Student: The target is heat shock cognate 70 from Venturia: MNRLPSGRINYLIRENEDYENEDGIEAERQQAKNRLEDYVHKLRDSIDDPAMNKKIGAGDKAKLYNQVVDVIAWLDGGSEMASSETYAKKKQELEDIAVPMIGRL

The starting nanobody is: QVQLVESGGGLVQAGGSLRLSCAASGFIFNIERIAWYRQAPGKEREWVAAIFRDYGLIKYADSVKGRFTISRDNAKNTVYLQMNSLKPEDTAVYYCYVKSEGKYWGQGTQVTVSA

A model of the two together, with the target as the first chain:
């Protein structure tokens, strides 16, 4: 008996790959979301830490905290359609502000 | 169990004002933040104004800063959003939100601003 036509095999493989790509995209999205959530909460905790709080100038603290609360508000109710790239971008923007002030977490 | 109920929405002309209210059906302990969000048709939900327990901070989205004021009356277990100088772009369903041990969302109230 002859093999199935190559086009049919490729169709089944391609369909299965599309399924796996969608699961992988969602997994990557959720992972990026978790990384942002973890970072922003650790950052807020660091700002609230009395020892760290005394080392941060008042202006830097206000700037950093404003960014933190913007991200928290977005995560709470504004992020439902966000891509992994969007989560990563928000995390990078926070790091760009925070790392010069308080170092890497 | 605890429900948030928004009221005060409606139709208003551009330049007008509305005051939204959000009443809780019961007591919510250890509130971390209270906020108003809005969602226009075909758009993602966006935060509008928030009260954070941390440092007593009140924050507004840039699009409403200077026009909207969030406040609370703890004796009435109620949160308000005073909306002044309303624009057609403010047309949306407005949702009350409370974060504590869990996330509490209201059912929403429609605000429509006509040109």
């Amino acid at each position: 008996m002859n093999r199935l036509p190559s086009g049919r095999i490729n169709y089944l493989i391609r369909e299965n790959e599309d399924y796996e790509n969608e699961d992988g995209i969602e997994a990557e999205r959720q992972q990026a979301k978790n990384r942002l959530e973890d970072y922003v909460h650790k950052l807020r905790d660091s700002i609230d830490d009395p020892a760290m709080n005394k080392k941060i100038g008042a202006g830097d603290k206000a700037k950093l905290y404003n960014q933190v609360v913007d991200v928290i508000a977005w995560l709470d109710g504004g992020s439902e359609m966000a891509s992994s790239e969007t989560y990563a971008k928000k995390k990078q923007e926070l790091e760009d502000i925070a790392v010069p002030m308080i170092g890497r977490l | 169990q605890v429900q948030l109920v928004e009221s005060g929405g409606g139709l208003v002309q551009a330049g007008g004002s509305l005051r939204l209210s959000c009443a809780a059906s019961g007591f919510i302990f250890n509130i971390e933040r209270i906020a108003w969000y809005r969602q226009a048709p075909g758009k993602e939900r966006e935060w509008v104004a928030a009260i954070f327990r941390d440092y007593g901070l009140i924050k507004y989205a840039d699009s409403v800063k200077g026009r909207f004021t969030i406040s609370r009356d703890n004796a009435k277990n109620t949160v308000y959003l005073q909306m002044n100088s309303l624009k057609p772009e403010d047309t949306a369903v407005y949702y009350c939100y409370v974060k504590s041990e869990g996330k509490y969302w209201g059912q929403g109230t429609q605000v429509t601003v006509s040109a």

Tutor: The structures and binding effects we discuss are model predictions, so experiments might show something different.

Student: Numbering sequentially along each chain, is the binder's Asn30Gly variant predicted to bind worse?

Tutor: No, about equally. The starting design has no reliable placement on the target, and Gly30, in the CDR1 loop, makes no lasting contact. The start remains our baseline.

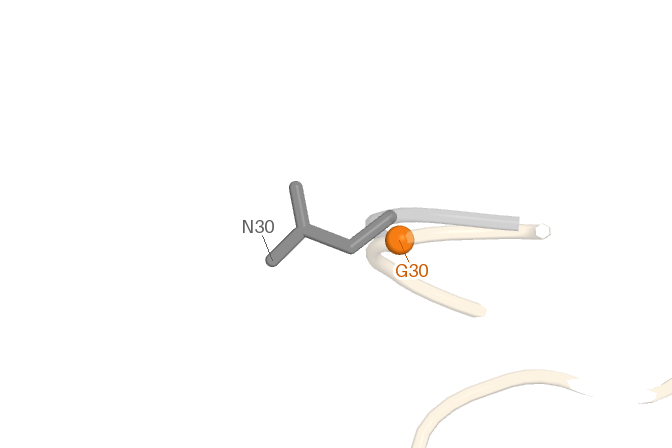
Asn30Gly, with no target residue near enough to draw; close-ups show old side chains gray, new ones orange and target residues blue. Dashes in these pictures mark polar contacts in a single prediction; only those that persist from model to model count as bonds in the text.

Student: Is predicted binding gained or reduced with Arg33Val in CDR1 plus Leu57Trp in CDR2?

Tutor: Reduced. Both side chains become more hydrophobic, but neither design docks convincingly, so contacts can't tell us why.

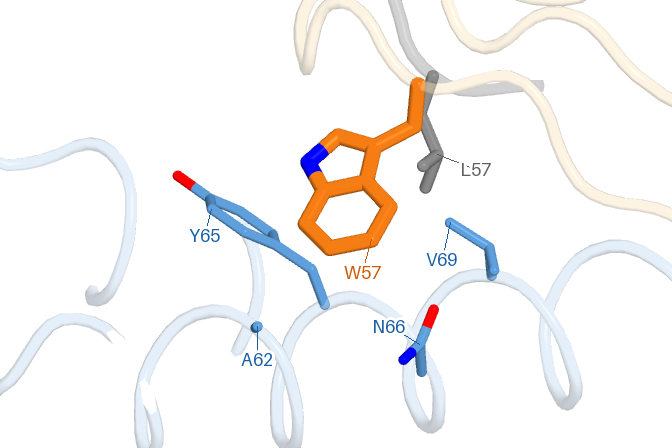
Leu57Trp with target Ala62, Tyr65, Asn66 and Val69.

Student: Is Phe52Tyr with Tyr55Thr, both in CDR2, a predicted upgrade or downgrade?

Tutor: A downgrade. One position gains a hydroxyl and the other loses its ring, with still no dependable pose to interpret.

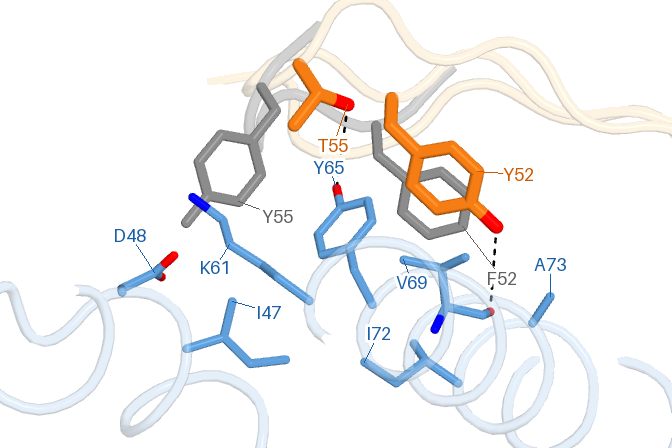
Phe52Tyr and Tyr55Thr with target residues including Tyr65, Val69, Ile72 and Ala73.

Student: Does Phe52Ile with Asp54Thr weaken or strengthen modelled binding?

Tutor: It weakens it. CDR2 gives up a ring and a negative charge, but the placement is too uncertain to blame either.

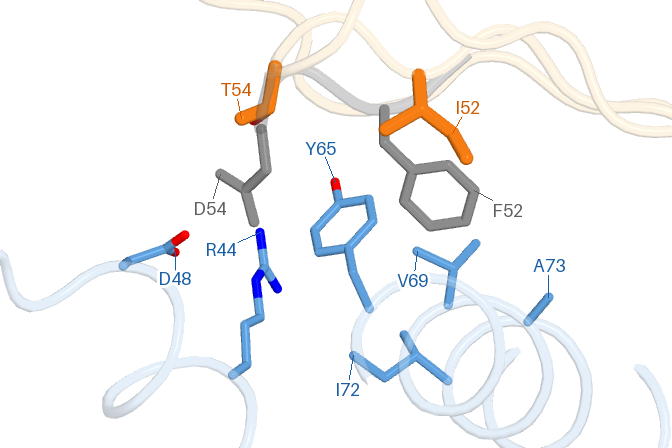
Phe52Ile and Asp54Thr with target residues including Arg44, Asp48, Val69 and Ile72.

Student: Should we expect Phe52Tyr with Tyr55Met to bind worse?

Tutor: Yes, worse. Flexible methionine, like threonine before it, fails to help alongside Tyr52, and the pose stays unresolved.

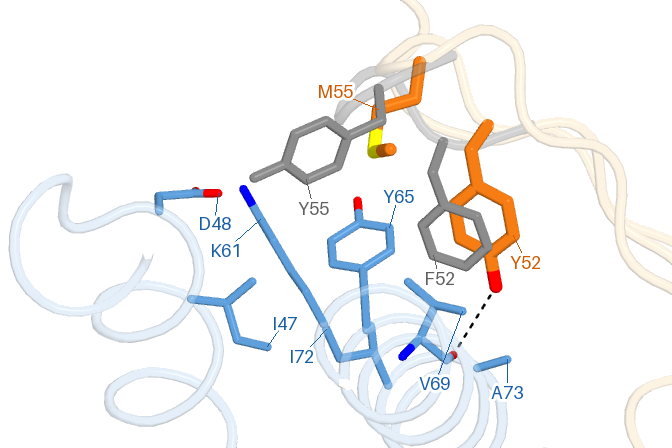
Phe52Tyr and Tyr55Met with target residues including Tyr65, Val69, Ile72 and Ala73.

Student: Is computed binding gained or reduced with Tyr55Pro alone?

Tutor: Reduced. Proline removes the aromatic ring and constrains the backbone. Either could matter, but there are no trustworthy contacts to check.

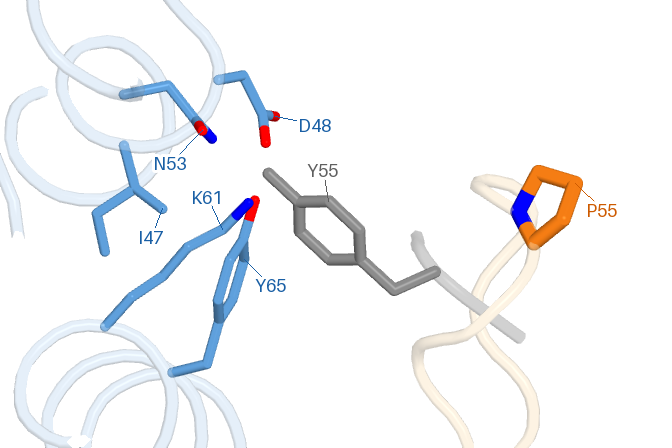
Tyr55Pro with target residues including Ile47, Asp48, Lys61 and Tyr65.

Student: What about Arg33Leu with Arg53Leu: a predicted upgrade or downgrade?

Tutor: An upgrade, and our new baseline. The binder now settles on the target, though Leu33 only grazes target Ile72 and Asp76, and Leu53 in CDR2 holds no consistent contact. Shedding two bulky positive charges may ease the approach to a face bearing target Arg44, but we can't separate the mutations.

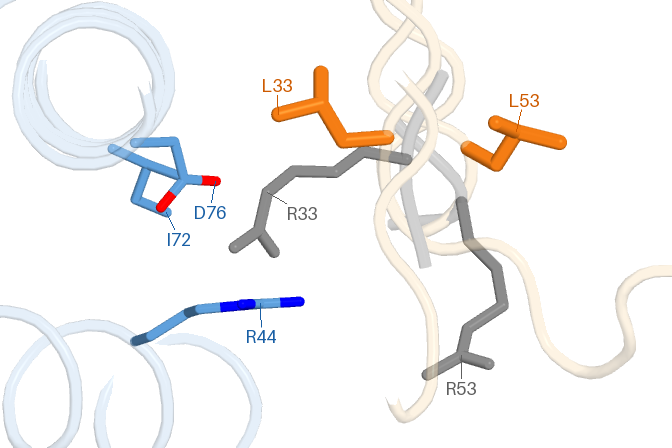
Arg33Leu and Arg53Leu with target Arg44, Ile72 and Asp76.

Student: On that baseline, does Leu33Pro weaken or strengthen predicted binding?

Tutor: It weakens it greatly, and the pose becomes unreliable again. Leucine's faint contact with target Ile72 and Asp76 hardly explains so much; perhaps proline also distorts the binder's backbone.

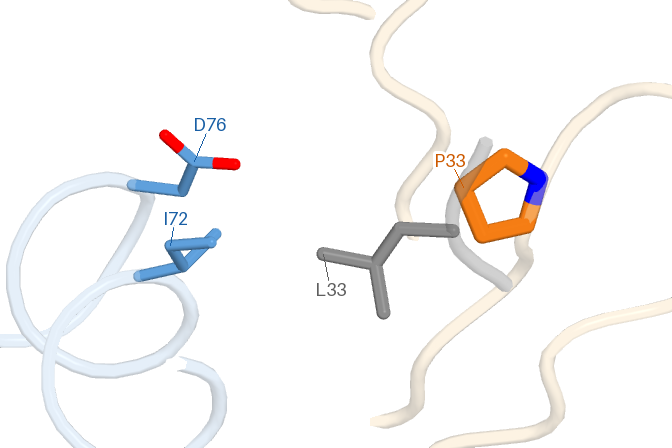
Leu33Pro, laid onto the earlier design's pose, with target Ile72 and Asp76.

Student: Is the Leu33Ala, Asp54Thr variant expected to bind worse?

Tutor: Yes, far worse, with no clear docking left. In the baseline, binder Asp54 forms a salt bridge with target Arg44, which neutral threonine cannot do. That is a plausible cost, though shrinking Leu33 may contribute too.

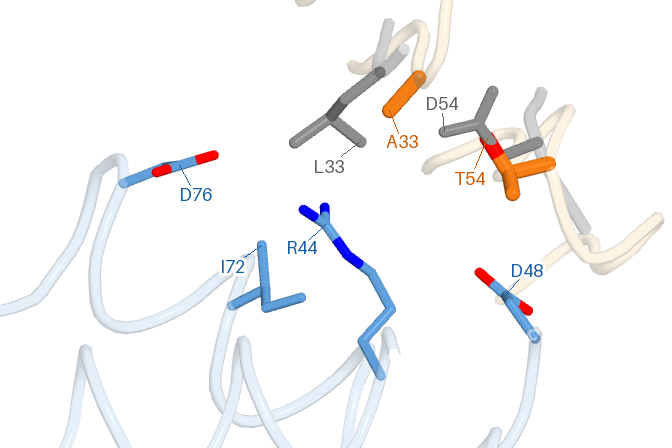
Leu33Ala and Asp54Thr with target Arg44, Asp48, Ile72 and Asp76.

Student: Is modelled binding gained or reduced with Tyr55Phe?

Tutor: Gained, by a wide margin, so this becomes the baseline. Tyr55 hydrogen-bonds to target Arg44 and rests against Arg44, Tyr65 and Val69. Phe55 loses the bond but keeps that packing and adds target Val68 and Ile72. Without the hydroxyl, the ring probably sits better in this hydrophobic patch. Binder Lys59 also gains a hydrogen bond to target Asn66.

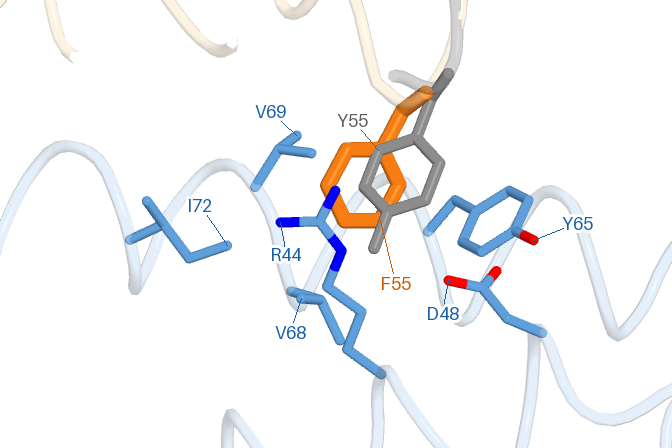
Tyr55Phe with target residues including Arg44, Tyr65, Val68, Val69 and Ile72.

Student: Is Lys59Arg in CDR2 with Lys99Arg in CDR3 a predicted upgrade or downgrade?

Tutor: An upgrade, and both carry forward. Arg59 keeps the salt bridge to target Asp70 and trades hydrogen bonds with target Asn66 for packing against Asn66 and Val69. Arg99, like the lysine, lies against target Asp76 and pairs with its charge. Binder Trp47 gains contact with target Asp70 and Trp74, and binder Phe52 with target Ile72. Arginine's broad, flat tip may give a snugger fit, though neither mutation earns the credit alone.

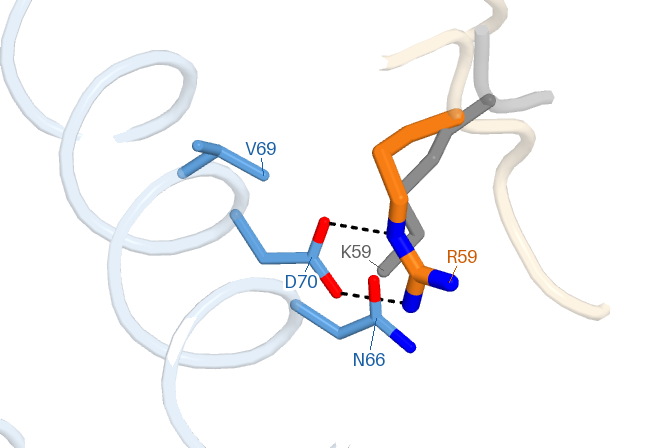
Lys59Arg with target Asn66, Val69 and Asp70.

Student: Does Phe55Met weaken or strengthen computed binding?

Tutor: It weakens it. Methionine still meets target Arg44, Tyr65 and Val69, but loses Val68 and Ile72. Being hydrophobic seems insufficient; the ring's shape probably covers the patch better.

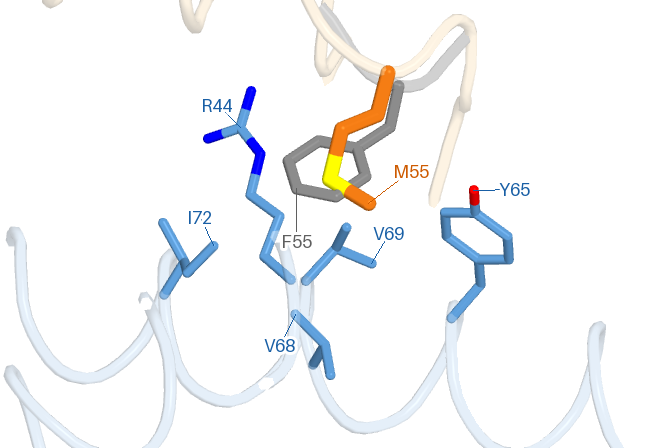
Phe55Met with target Arg44, Tyr65, Val68, Val69 and Ile72.

Student: Is the Phe55Asp variant predicted to bind worse?

Tutor: Yes, much worse. The ring's packing gives way to a hydrogen bond with target Tyr65, and a charge probably suits this greasy surface poorly. Binder Phe52 loses target Ala73, binder Leu57 loses target Val69, and binder Lys103 loses its salt bridge to target Asp76. New contacts from binder Leu33 and Tyr37 don't compensate.

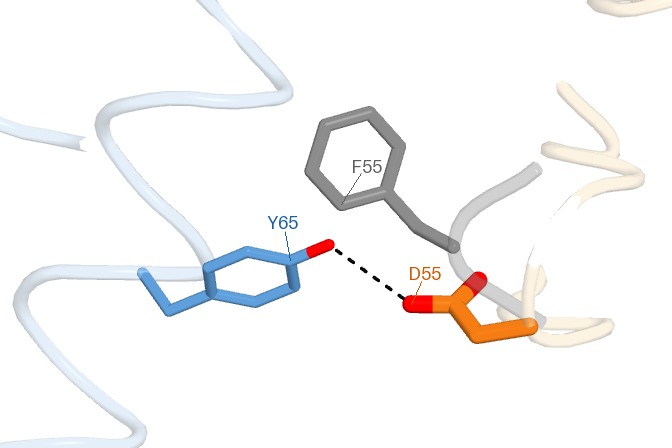
Phe55Asp with target Tyr65, the old binder laid onto the new pose.

Student: Is expected binding gained or reduced with Tyr97Thr in CDR3?

Tutor: Sharply reduced. Tyr97 both packs against target Asp76 and hydrogen-bonds to it, while threonine, apparently too short, keeps no stable contact. Binder Arg45 loses its hydrogen bond to the backbone of target Gly77, and binder Arg99 stops packing on Asp76. Other contacts form nearby, but the tyrosine seems to anchor this region.

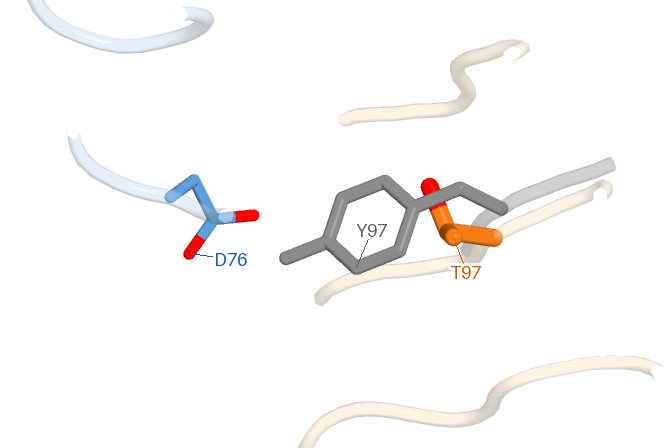
Tyr97Thr with target Asp76.

Student: Is Phe52Tyr with Arg59Lys a predicted upgrade or downgrade?

Tutor: A large downgrade. Tyr52 keeps target Val69 and Ile72 but loses Ala73, while Lys59 keeps target Val69 and the Asp70 salt bridge but loses Asn66. Binder Trp47 slips off target Asp70 and Trp74, and binder Phe55 off target Ile72. New polar contacts appear, but binder Asp54 also nears the like-charged target Asp48. The added hydroxyl may disturb the hydrophobic fit, though the lysine could share the blame.

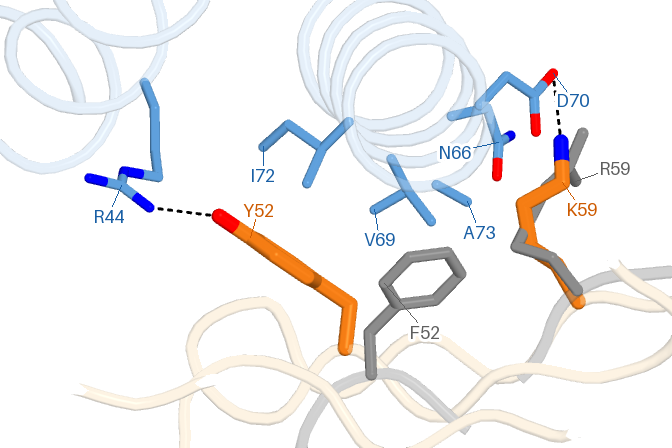
Phe52Tyr and Arg59Lys with target Arg44, Asn66, Val69, Asp70, Ile72 and Ala73.

Student: Does Asp54Ile with Lys103Thr in CDR3 weaken or strengthen modelled binding?

Tutor: It weakens it. Asp54 holds target Arg44 through a salt bridge, a backbone hydrogen bond and packing, whereas isoleucine only brushes target Arg44 and Asp48. Thr103 gives up lysine's salt bridge to target Asp76. Binder Phe55 picks up target Ile47 but loses Val68 and Ile72, and binder Phe52 loses target Ala73. Either missing charge pair could be responsible.

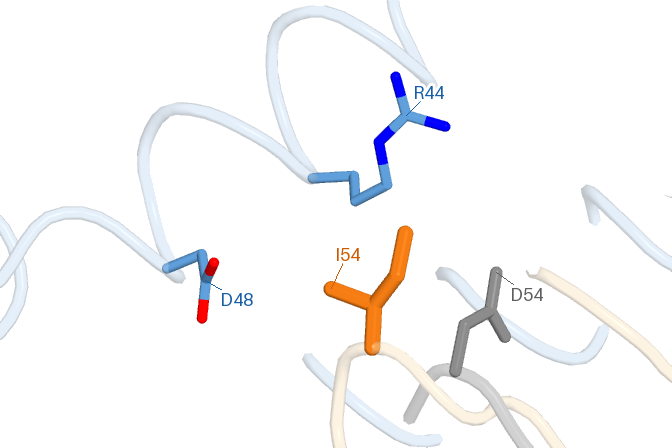
Asp54Ile with target Arg44 and Asp48.

Student: Which design comes out best overall?

Tutor: The baseline carrying Arg33Leu, Arg53Leu, Tyr55Phe, Lys59Arg and Lys99Arg. It is predicted to bind far better than the start, with a confidently modelled interface: QVQLVESGGGLVQAGGSLRLSCAASGFIFNIELIAWYRQAPGKEREWVAAIFLDFGLIRYADSVKGRFTISRDNAKNTVYLQMNSLKPEDTAVYYCYVRSEGKYWGQGTQVTVSA

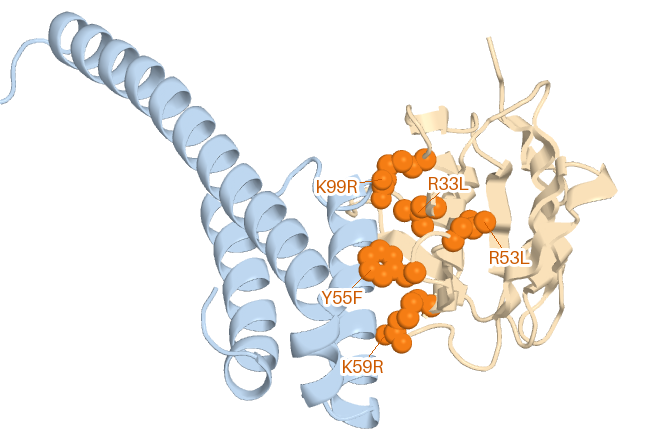
The final complex, target pale blue and binder pale orange, with side chains that differ from the start as orange spheres.

Student: So what does this target want from a binder?

Tutor: The predictions favor hydrophobic cover for the helical face bearing target Tyr65, Val68, Val69, Ile72 and Ala73, supplied by binder Phe55, Phe52 and Leu57. Phenylalanine at 55 is especially well supported.

Around that patch they favor matched charges: binder Asp54 for target Arg44, binder Arg59 for target Asp70, and binder Arg99 and Lys103 for target Asp76, which also wants the reach and hydroxyl of binder Tyr97.

The framework extends the interface. Binder Trp47 lies against target Asp70, Ala73 and Trp74; binder Tyr37, Arg45 and Trp105 meet target Gly77; binder Arg45 pairs with target Glu80; and binder Glu44 touches target Met81. None of these was mutated, so their importance is inferred from contacts.

The predictions also favor keeping the binder's leucines at 33 and 53, and avoiding proline at 33, a charged or ringless side chain at 55, and a short one at 97. With less certainty, since these came in paired mutations, they argue against tyrosine at 52 and against removing the charges at 54 and 103.